Side-chain substitutions in a minibinder against an SRPBCC family protein

The target was an SRPBCC family protein from Halobellus, possibly a single domain of it: MREVALSEFVLARPPAVHRALSPSEMVAAEGTFEIADTREDEAGTAIVASAPGVTVLLRFQPRENGLAYTAAGEVGPFDHLETEVTVEPERNGSRVTMRSTVSLNLPVPFADRIAAWKRRGELRRALDELVDSVP

The starting binder was: MSREERRRLRRRLFEEMAELLRELIGMDPKFSARDRDIFDFIIANYYEFGERYEGPDPEAEAEELIDILEEEIEELRRRR

Folding the sequences together gives this model.
Amino acid sequence: MREVALSEFVLARPPAVHRALSPSEMVAAEGTFEIADTREDEAGTAIVASAPGVTVLLRFQPRENGLAYTAAGEVGPFDHLETEVTVEPERNGSRVTMRSTVSLNLPVPFADRIAAWKRRGELRRALDELVDSVP
Amino acid sequence: MSREERRRLRRRLFEEMAELLRELIGMDPKFSARDRDIFDFIIANYYEFGERYEGPDPEAEAEELIDILEEEIEELRRRR
Repeated sequence: MREVALSEFVLARPPAVHRALSPSEMVAAEGTFEIADTREDEAGTAIVASAPGVTVLLRFQPRENGLAYTAAGEVGPFDHLETEVTVEPERNGSRVTMRSTVSLNLPVPFADRIAAWKRRGELRRALDELVDSVP
Repeated sequence: MSREERRRLRRRLFEEMAELLRELIGMDPKFSARDRDIFDFIIANYYEFGERYEGPDPEAEAEELIDILEEEIEELRRRR
């Protein structure tokens, strides 16, 4: 199991950054999965996401100052996938941090390192898109 | 080394890593068809995400992973 984290200062106040965070835009910005279905209920948003050969169910939890999700179900490529985005005040803007913990369902000792590399790139892409989306 | 030369080196290292991964999954009979699908998923666009990697030393991480993969492949060859 491996953790990756990225952090960046954004010249926008926390409420504006938080309003720009959405589950569907986060999944799209990461760039790996296509969204097959989205469901919303009182517990939060669930997204069925797919890529060639794999399907994953992502469950988003509401956060006061950000967004979080986990991979759910036993059919996906992950033994564990958890991601948290936090938006905190910093000077005249915000500090945005994206953390992800990943473990693959593969019988090789290095698989999690490879997955972490992919996750860091996905988070970099998502953070860049978030920064571009705030005024 | 220039920024362009570092990008080209990084791309070559990522491509070598992907080739070693494909070789490893082809050599080891313990990998199921599902395992191969997961491998394909992980290495899809791997070089593109690796080029965006903002870690402290992505070339050194790639070289370490290549060393690990080469050791695994050599171990499998010795068992045959």

All structures and binding effects here were predicted from computer models, not measured.

1. Substituting D to A at position 35, F to Q at 39, A to R at 44 and E to D at 54 was predicted to be unfavorable for binding. In helix 2, D35 and F39 had rested on the target's L106, and F39 also on V108. Neither replacement held a contact, A44's backbone hydrogen bond to target K118 disappeared, and the binder docked differently. Lost nonpolar packing was a plausible cause.

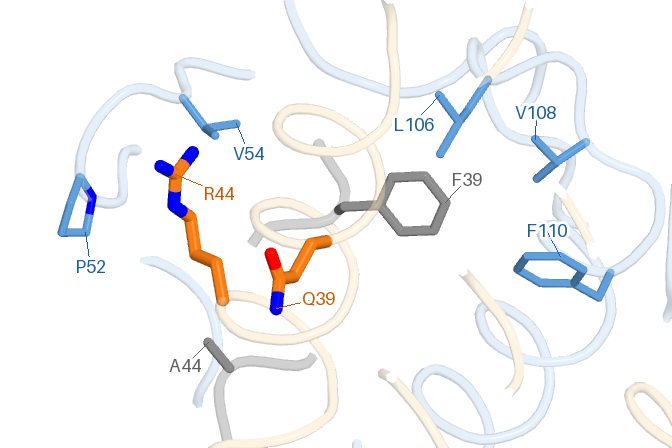
A44R and F39Q near target P52, V54, L106 and V108, with old side chains gray, new ones orange and target residues blue. Here and below, any dashes link polar atoms that lie close in one sampled model; some don't hold up in repeat predictions, and the text doesn't count them.

2. When L to Y at position 21, A to R at 44, F to A at 49 and G to A at 55 were applied, predicted binding weakened. The model found no reliable placement. L21 in helix 1 had covered the target's F110 and I114, and F49 in helix 2 its K118, G121 and E122, so either substitution could have disturbed packing.

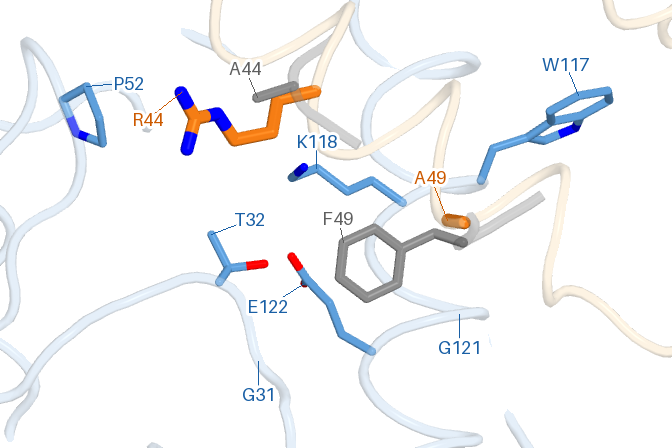
F49A and A44R, overlaid on the earlier pose, near target G31, P52 and K118.

3. What happened to predicted binding with F to Y at position 39, E to H at 48, L to I at 65 and L to K at 69 was that it fell steeply. Docking became uncertain. In helix 3, L65 had lain against the target's R113 and W117, and L69 against F110, a greasy neighbor probably ill suited to lysine.

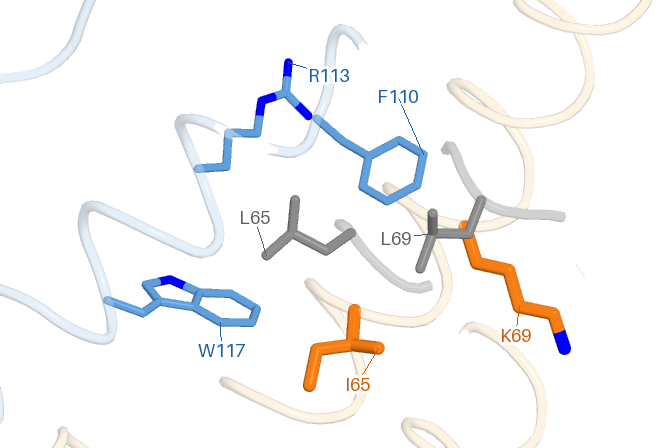
L65I and L69K beside target F110, R113 and W117.

4. Substituting D to H at position 28, F to A at 31, F to L at 39 and Y to K at 53 was favorable in the prediction, and this design became the running best. The binder shifted. In the loop after helix 1, H28 reached the target's V108 and F110, where aspartate had made no lasting contact, while A31 largely let go of P107 and V108. L39 settled against target L106, F110 and A111, and K53 traded packing on W117 and R120 for a salt bridge to E129. Better coverage of the nonpolar loop region may have helped, though no substitution was isolated.

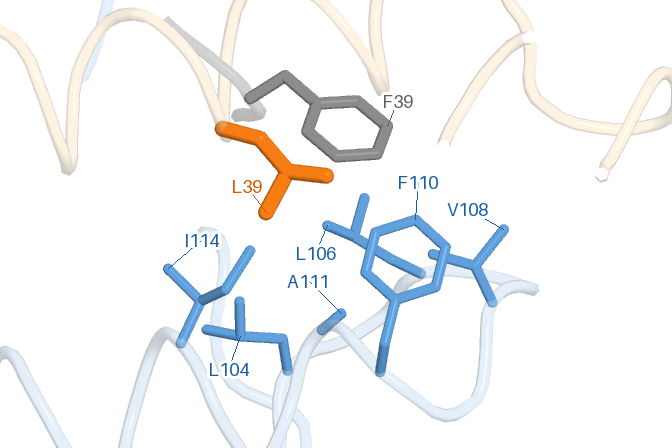
F39L among target L106, V108, F110 and A111.

5. With I to W at position 68 and E to D at 72, the modelled hold on the target weakened. In helix 3, W68 spread from the target's R113 onto I114 and W117, and D72 preserved the salt bridge to R113. However, the binder moved, and its L24 and H28 left target F110. The larger ring may have gained local contact at the expense of the overall fit.

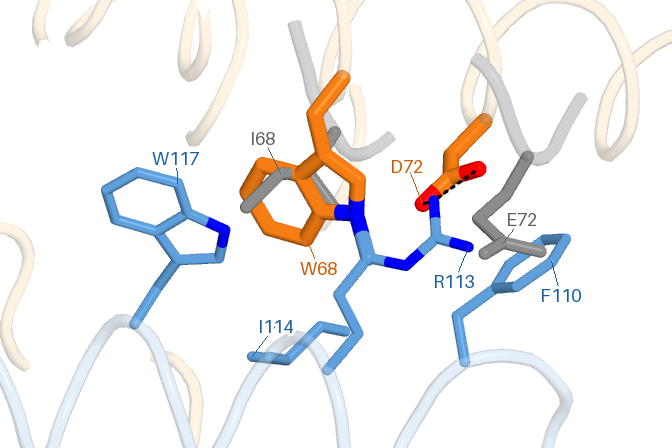
E72D and I68W beside target F110, R113, I114 and W117.

6. With I to L at position 38, I to A at 43, K to W at 53 and E to F at 61, expected binding went far down. No dependable pose emerged. I38 had packed against the target's P77 and L106, while K53 and E61 had paired with target E129 and R125. Aromatic rings could not supply those salt bridges, although the cause remained unresolved.

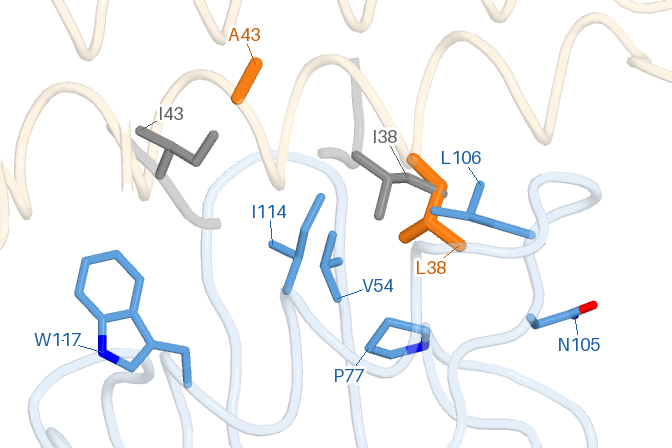
I38L and I43A near target V54, P77 and L106.

7. Substituting L to V at position 69 and E to L at 71 was computed to be strongly unfavorable. The shorter V69 scarcely reached the target's I114, and neutral L71 could not keep the salt bridge to R113. Helix 3 thus seemed to lose both nonpolar and ionic support, and the binder shifted.

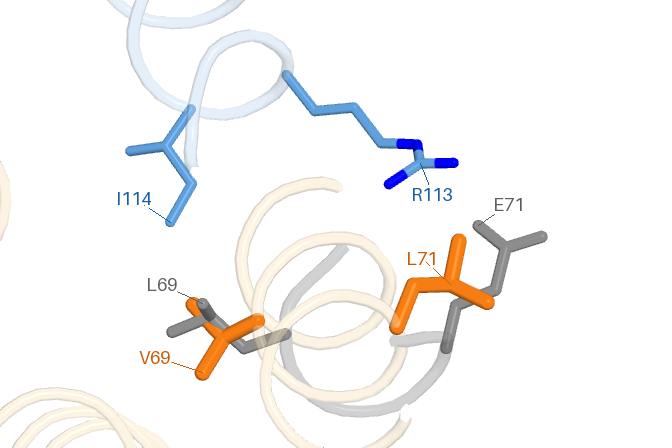
E71L and L69V beside target R113 and I114.

8. When F to Y at position 41, I to K at 42 and E to Y at 72 were applied, predicted binding weakened greatly. The complex could not be placed reliably. F41 had nestled against the target's T32, A51 and V54. Lysine at 42 put a positive charge where isoleucine had met target K118, and Y72 removed an acid paired with R113, both plausible penalties on this basic helix.

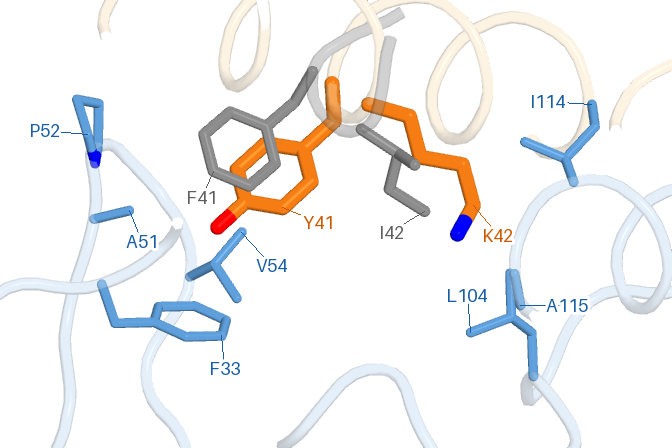
F41Y and I42K, overlaid on the earlier pose, near target A51, V54 and I114.

9. With K to E at position 30 and L to Y at 65, computed binding dropped sharply, leaving no trustworthy pose. Loop residue K30 had only grazed the target's P107, whereas L65 had sat against I114 and W117. A bulky, rigid tyrosine there was the likelier problem.

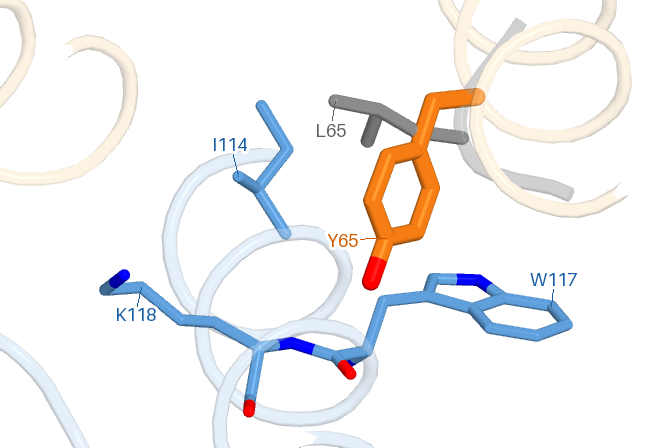
L65Y beside target I114, W117 and K118.

10. Substituting R to E at position 11, K to E at 30 and Y to E at 46 was predicted to be favorable, and this design became the running best. Position 11 stayed clear of the target. E30 packed against target P107 and V108, strengthening the case against Y65 in design 9. In helix 2, E46 kept tyrosine's packing on target W117 and K118 and formed salt bridges to K118 and R125, while the binder's N45 gained a hydrogen bond to the backbone of target G31. Charge complementarity probably contributed.

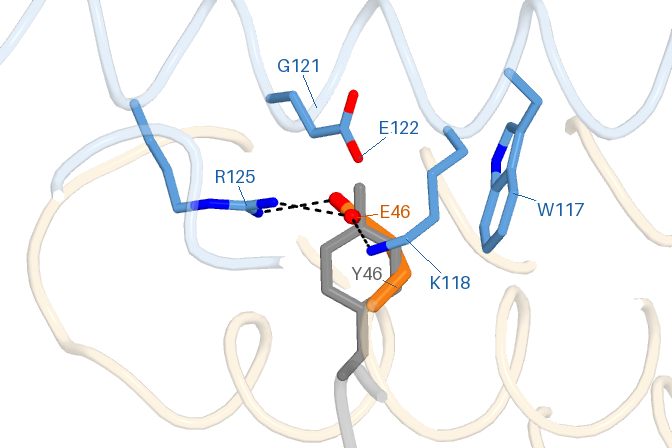
Y46E beside target W117, K118 and R125.

11. When F to E at position 49, I to D at 68 and L to I at 69 were applied, modelled binding weakened severely. E49 left the target's G31 and R125 for R124, I69 moved from I114 to F110, and D68 formed a salt bridge to R113. The binder shifted, pulling H28 and L39 off target F110. The new charge pair apparently could not repay the lost packing.

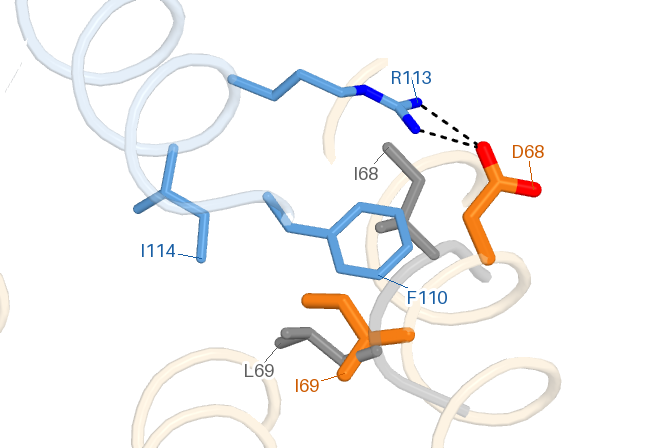
I68D and L69I near target F110, R113 and I114, with the old binder overlaid on the new pose.

12. With A to Y at position 31, I to F at 38, L to I at 39 and I to V at 42, predicted binding went far down. Y31 gained packing on the target's V108 and F110, but F38 left L106 for V54 and P77, I39 lost F110 and A111, and V42 lost I114. All three helix 2 residues remained hydrophobic, which suggested that shape and reach mattered too.

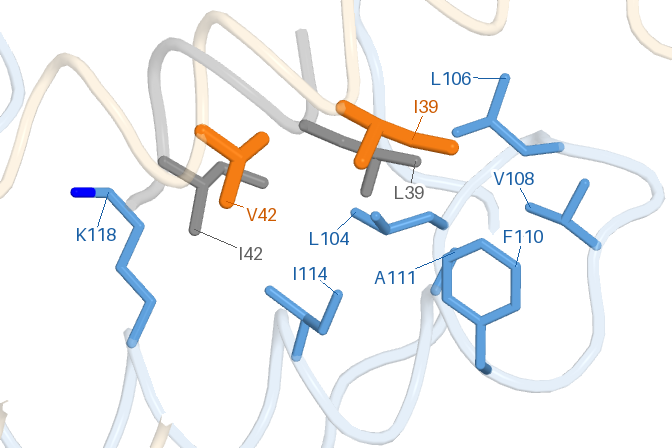
L39I and I42V near target L106, F110, I114 and K118.

13. Substituting I to E at position 42, N to L at 45, P to Q at 56 and L to E at 69 was highly unfavorable in the model, which gave no reliable docking. Acids replaced I42 and L69, both packed against the target's I114. Leucine also lacked the amide with which N45 had hydrogen-bonded to target G31, T32 and K118. Either mismatch could have been costly.

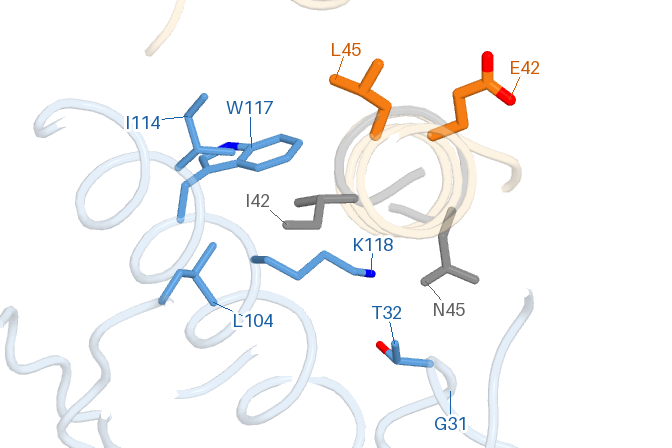
N45L and I42E, overlaid on the earlier pose, near target G31, T32, I114 and K118.

14. When E to D at position 30, E to D at 46 and E to K at 64 were applied, expected binding weakened drastically and the pose became uncertain. Aspartate may have been too short to reproduce E46's bridges to the target's K118 and R125. E64 had packed on target W117, and lysine brought positive charge toward that already basic helix.

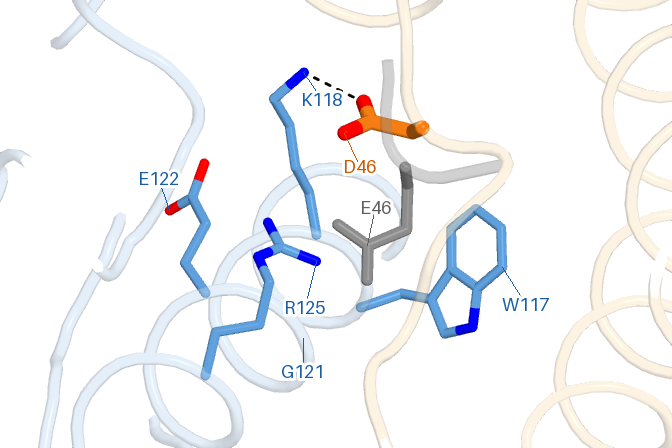
E46D beside target W117, K118 and R125.

15. With E to D at position 30, G to A at 55, E to S at 61 and L to I at 69, predicted binding stayed about level, and design 10 remained the running best. D30 mostly withdrew from the target's P107 and V108, and I69 left I114, but S61 added a hydrogen bond to W117 and the binder's L65 reached I114. This tolerance pointed to the other substitutions in designs 11 and 14 as the likelier culprits.

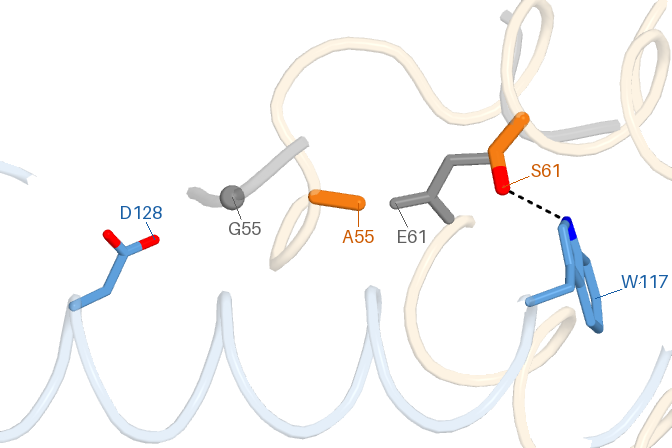
E61S and G55A near target W117 and D128.

16. Substituting D to Y at position 35, E to R at 46, F to G at 49 and E to Y at 71 was predicted to be unfavorable. The binder adopted another pose, with Y35 on the target's I114 rather than L106. R46 and G49 made no lasting contact, and Y71 lost the salt bridge to target R113. Arginine at 46 was probably repelled by target K118 and R125.

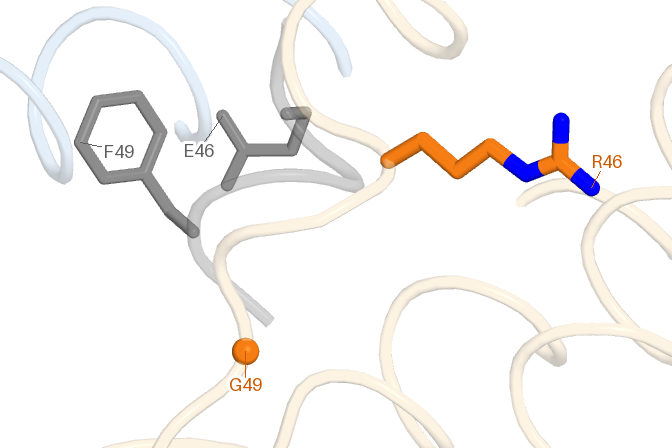
E46R and F49G, with the old binder overlaid on the new pose and no target residue near enough to draw.

17. When L to I at position 21, I to L at 42 and E to Y at 46 were applied, computed binding weakened. I21 and L42 both packed on the target's I114, but the restored tyrosine only brushed W117 and K118, and the salt bridges to K118 and R125 vanished. Together with design 10, this supported glutamate at 46 without isolating it.

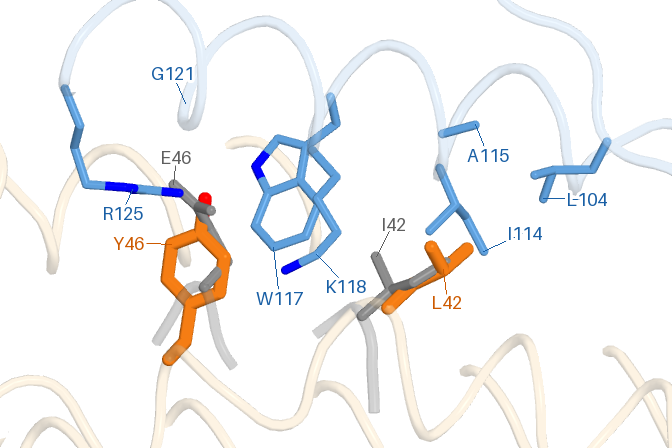
I42L and E46Y near target I114, W117, K118 and R125.

18. With L to E at position 21, G to Y at 55, E to F at 61 and L to M at 65, modelled binding hardly moved, so the running best stood. Positions 21 and 55 were at most marginal contacts. F61 spread over the target's W117, R120 and G121, and flexible M65 touched I114 as well as W117, while the binder's L69 lost I114. Gains and losses may have cancelled.

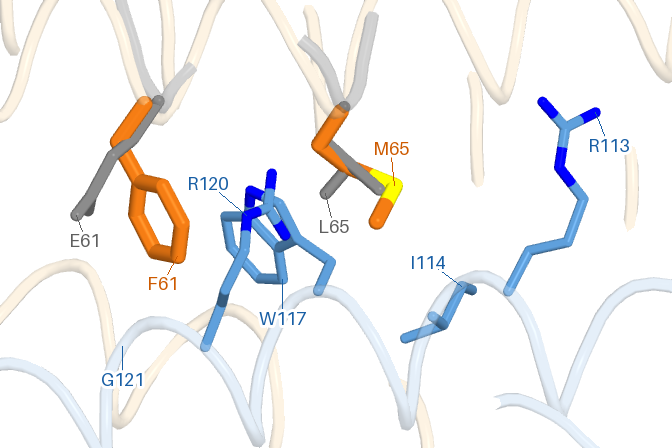
E61F and L65M near target I114, W117, R120 and G121.

19. Substituting A to L at position 18 and F to V at 49 was favorable in the prediction, and this design became the running best. Position 18 in helix 1 stayed off the target, V49 kept phenylalanine's contacts with target G31 and R125, and the binder's M17 gained packing on target W117. L18 may have adjusted the helix bundle, but the contacts did not clearly explain the gain.

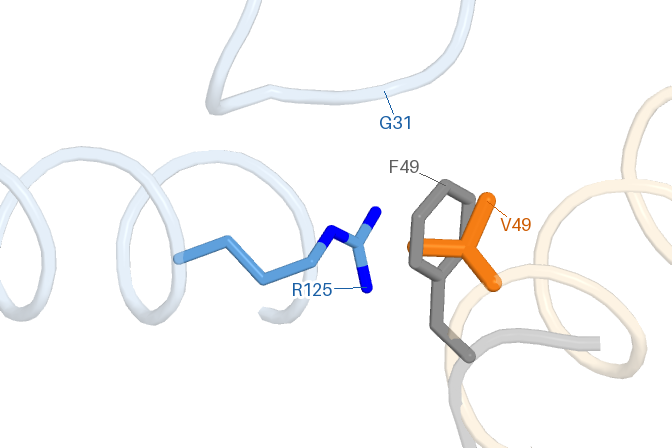
F49V beside target G31 and R125.

Design 19 was the best overall, carrying the substitutions from designs 4, 10 and 19, with a confidently modelled interface and far better predicted binding than the start. Its sequence was: MSREERRRLRERLFEEMLELLRELIGMHPEASARDRDILDFIIANEYEVGERKEGPDPEAEAEELIDILEEEIEELRRRR

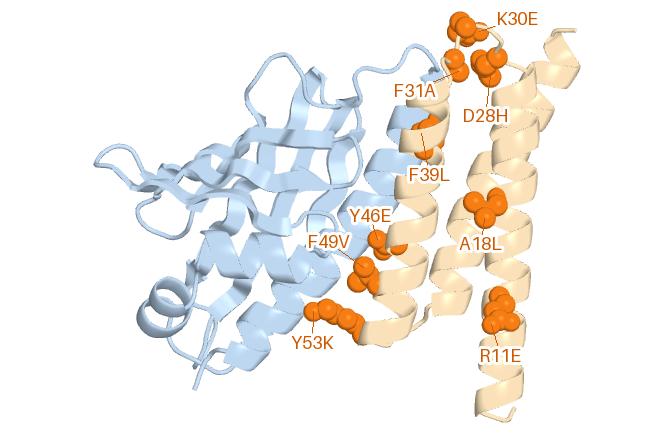
The final complex, with the target pale blue, the binder pale orange and substituted side chains as orange spheres.

The predictions favored nonpolar cover for the target's L106 to I114 stretch and W117, supplied by binder L24, I38, L39, I42, L65 and L69, with H28 and E30 lying along the target loop. On the other side, binder F41 packed against target T32, A51 and P52, the N45 amide supplied hydrogen bonds, and a compact hydrophobic residue sufficed at 49. The target's basic helix favored acids: glutamate at binder position 46 for K118 and R125, at 64 for R120, and at 71 and 72 for R113. Positions 21, 55 and 61 appeared more forgiving.

Although substitutions were always tested in groups, the predictions argued against charges at binder positions 42 and 69, positive residues at 46 and 64, large aromatics at 65 and 68, and loss of the acid at 71. Added contacts were of little predicted value when they came with lost packing around the target's F110.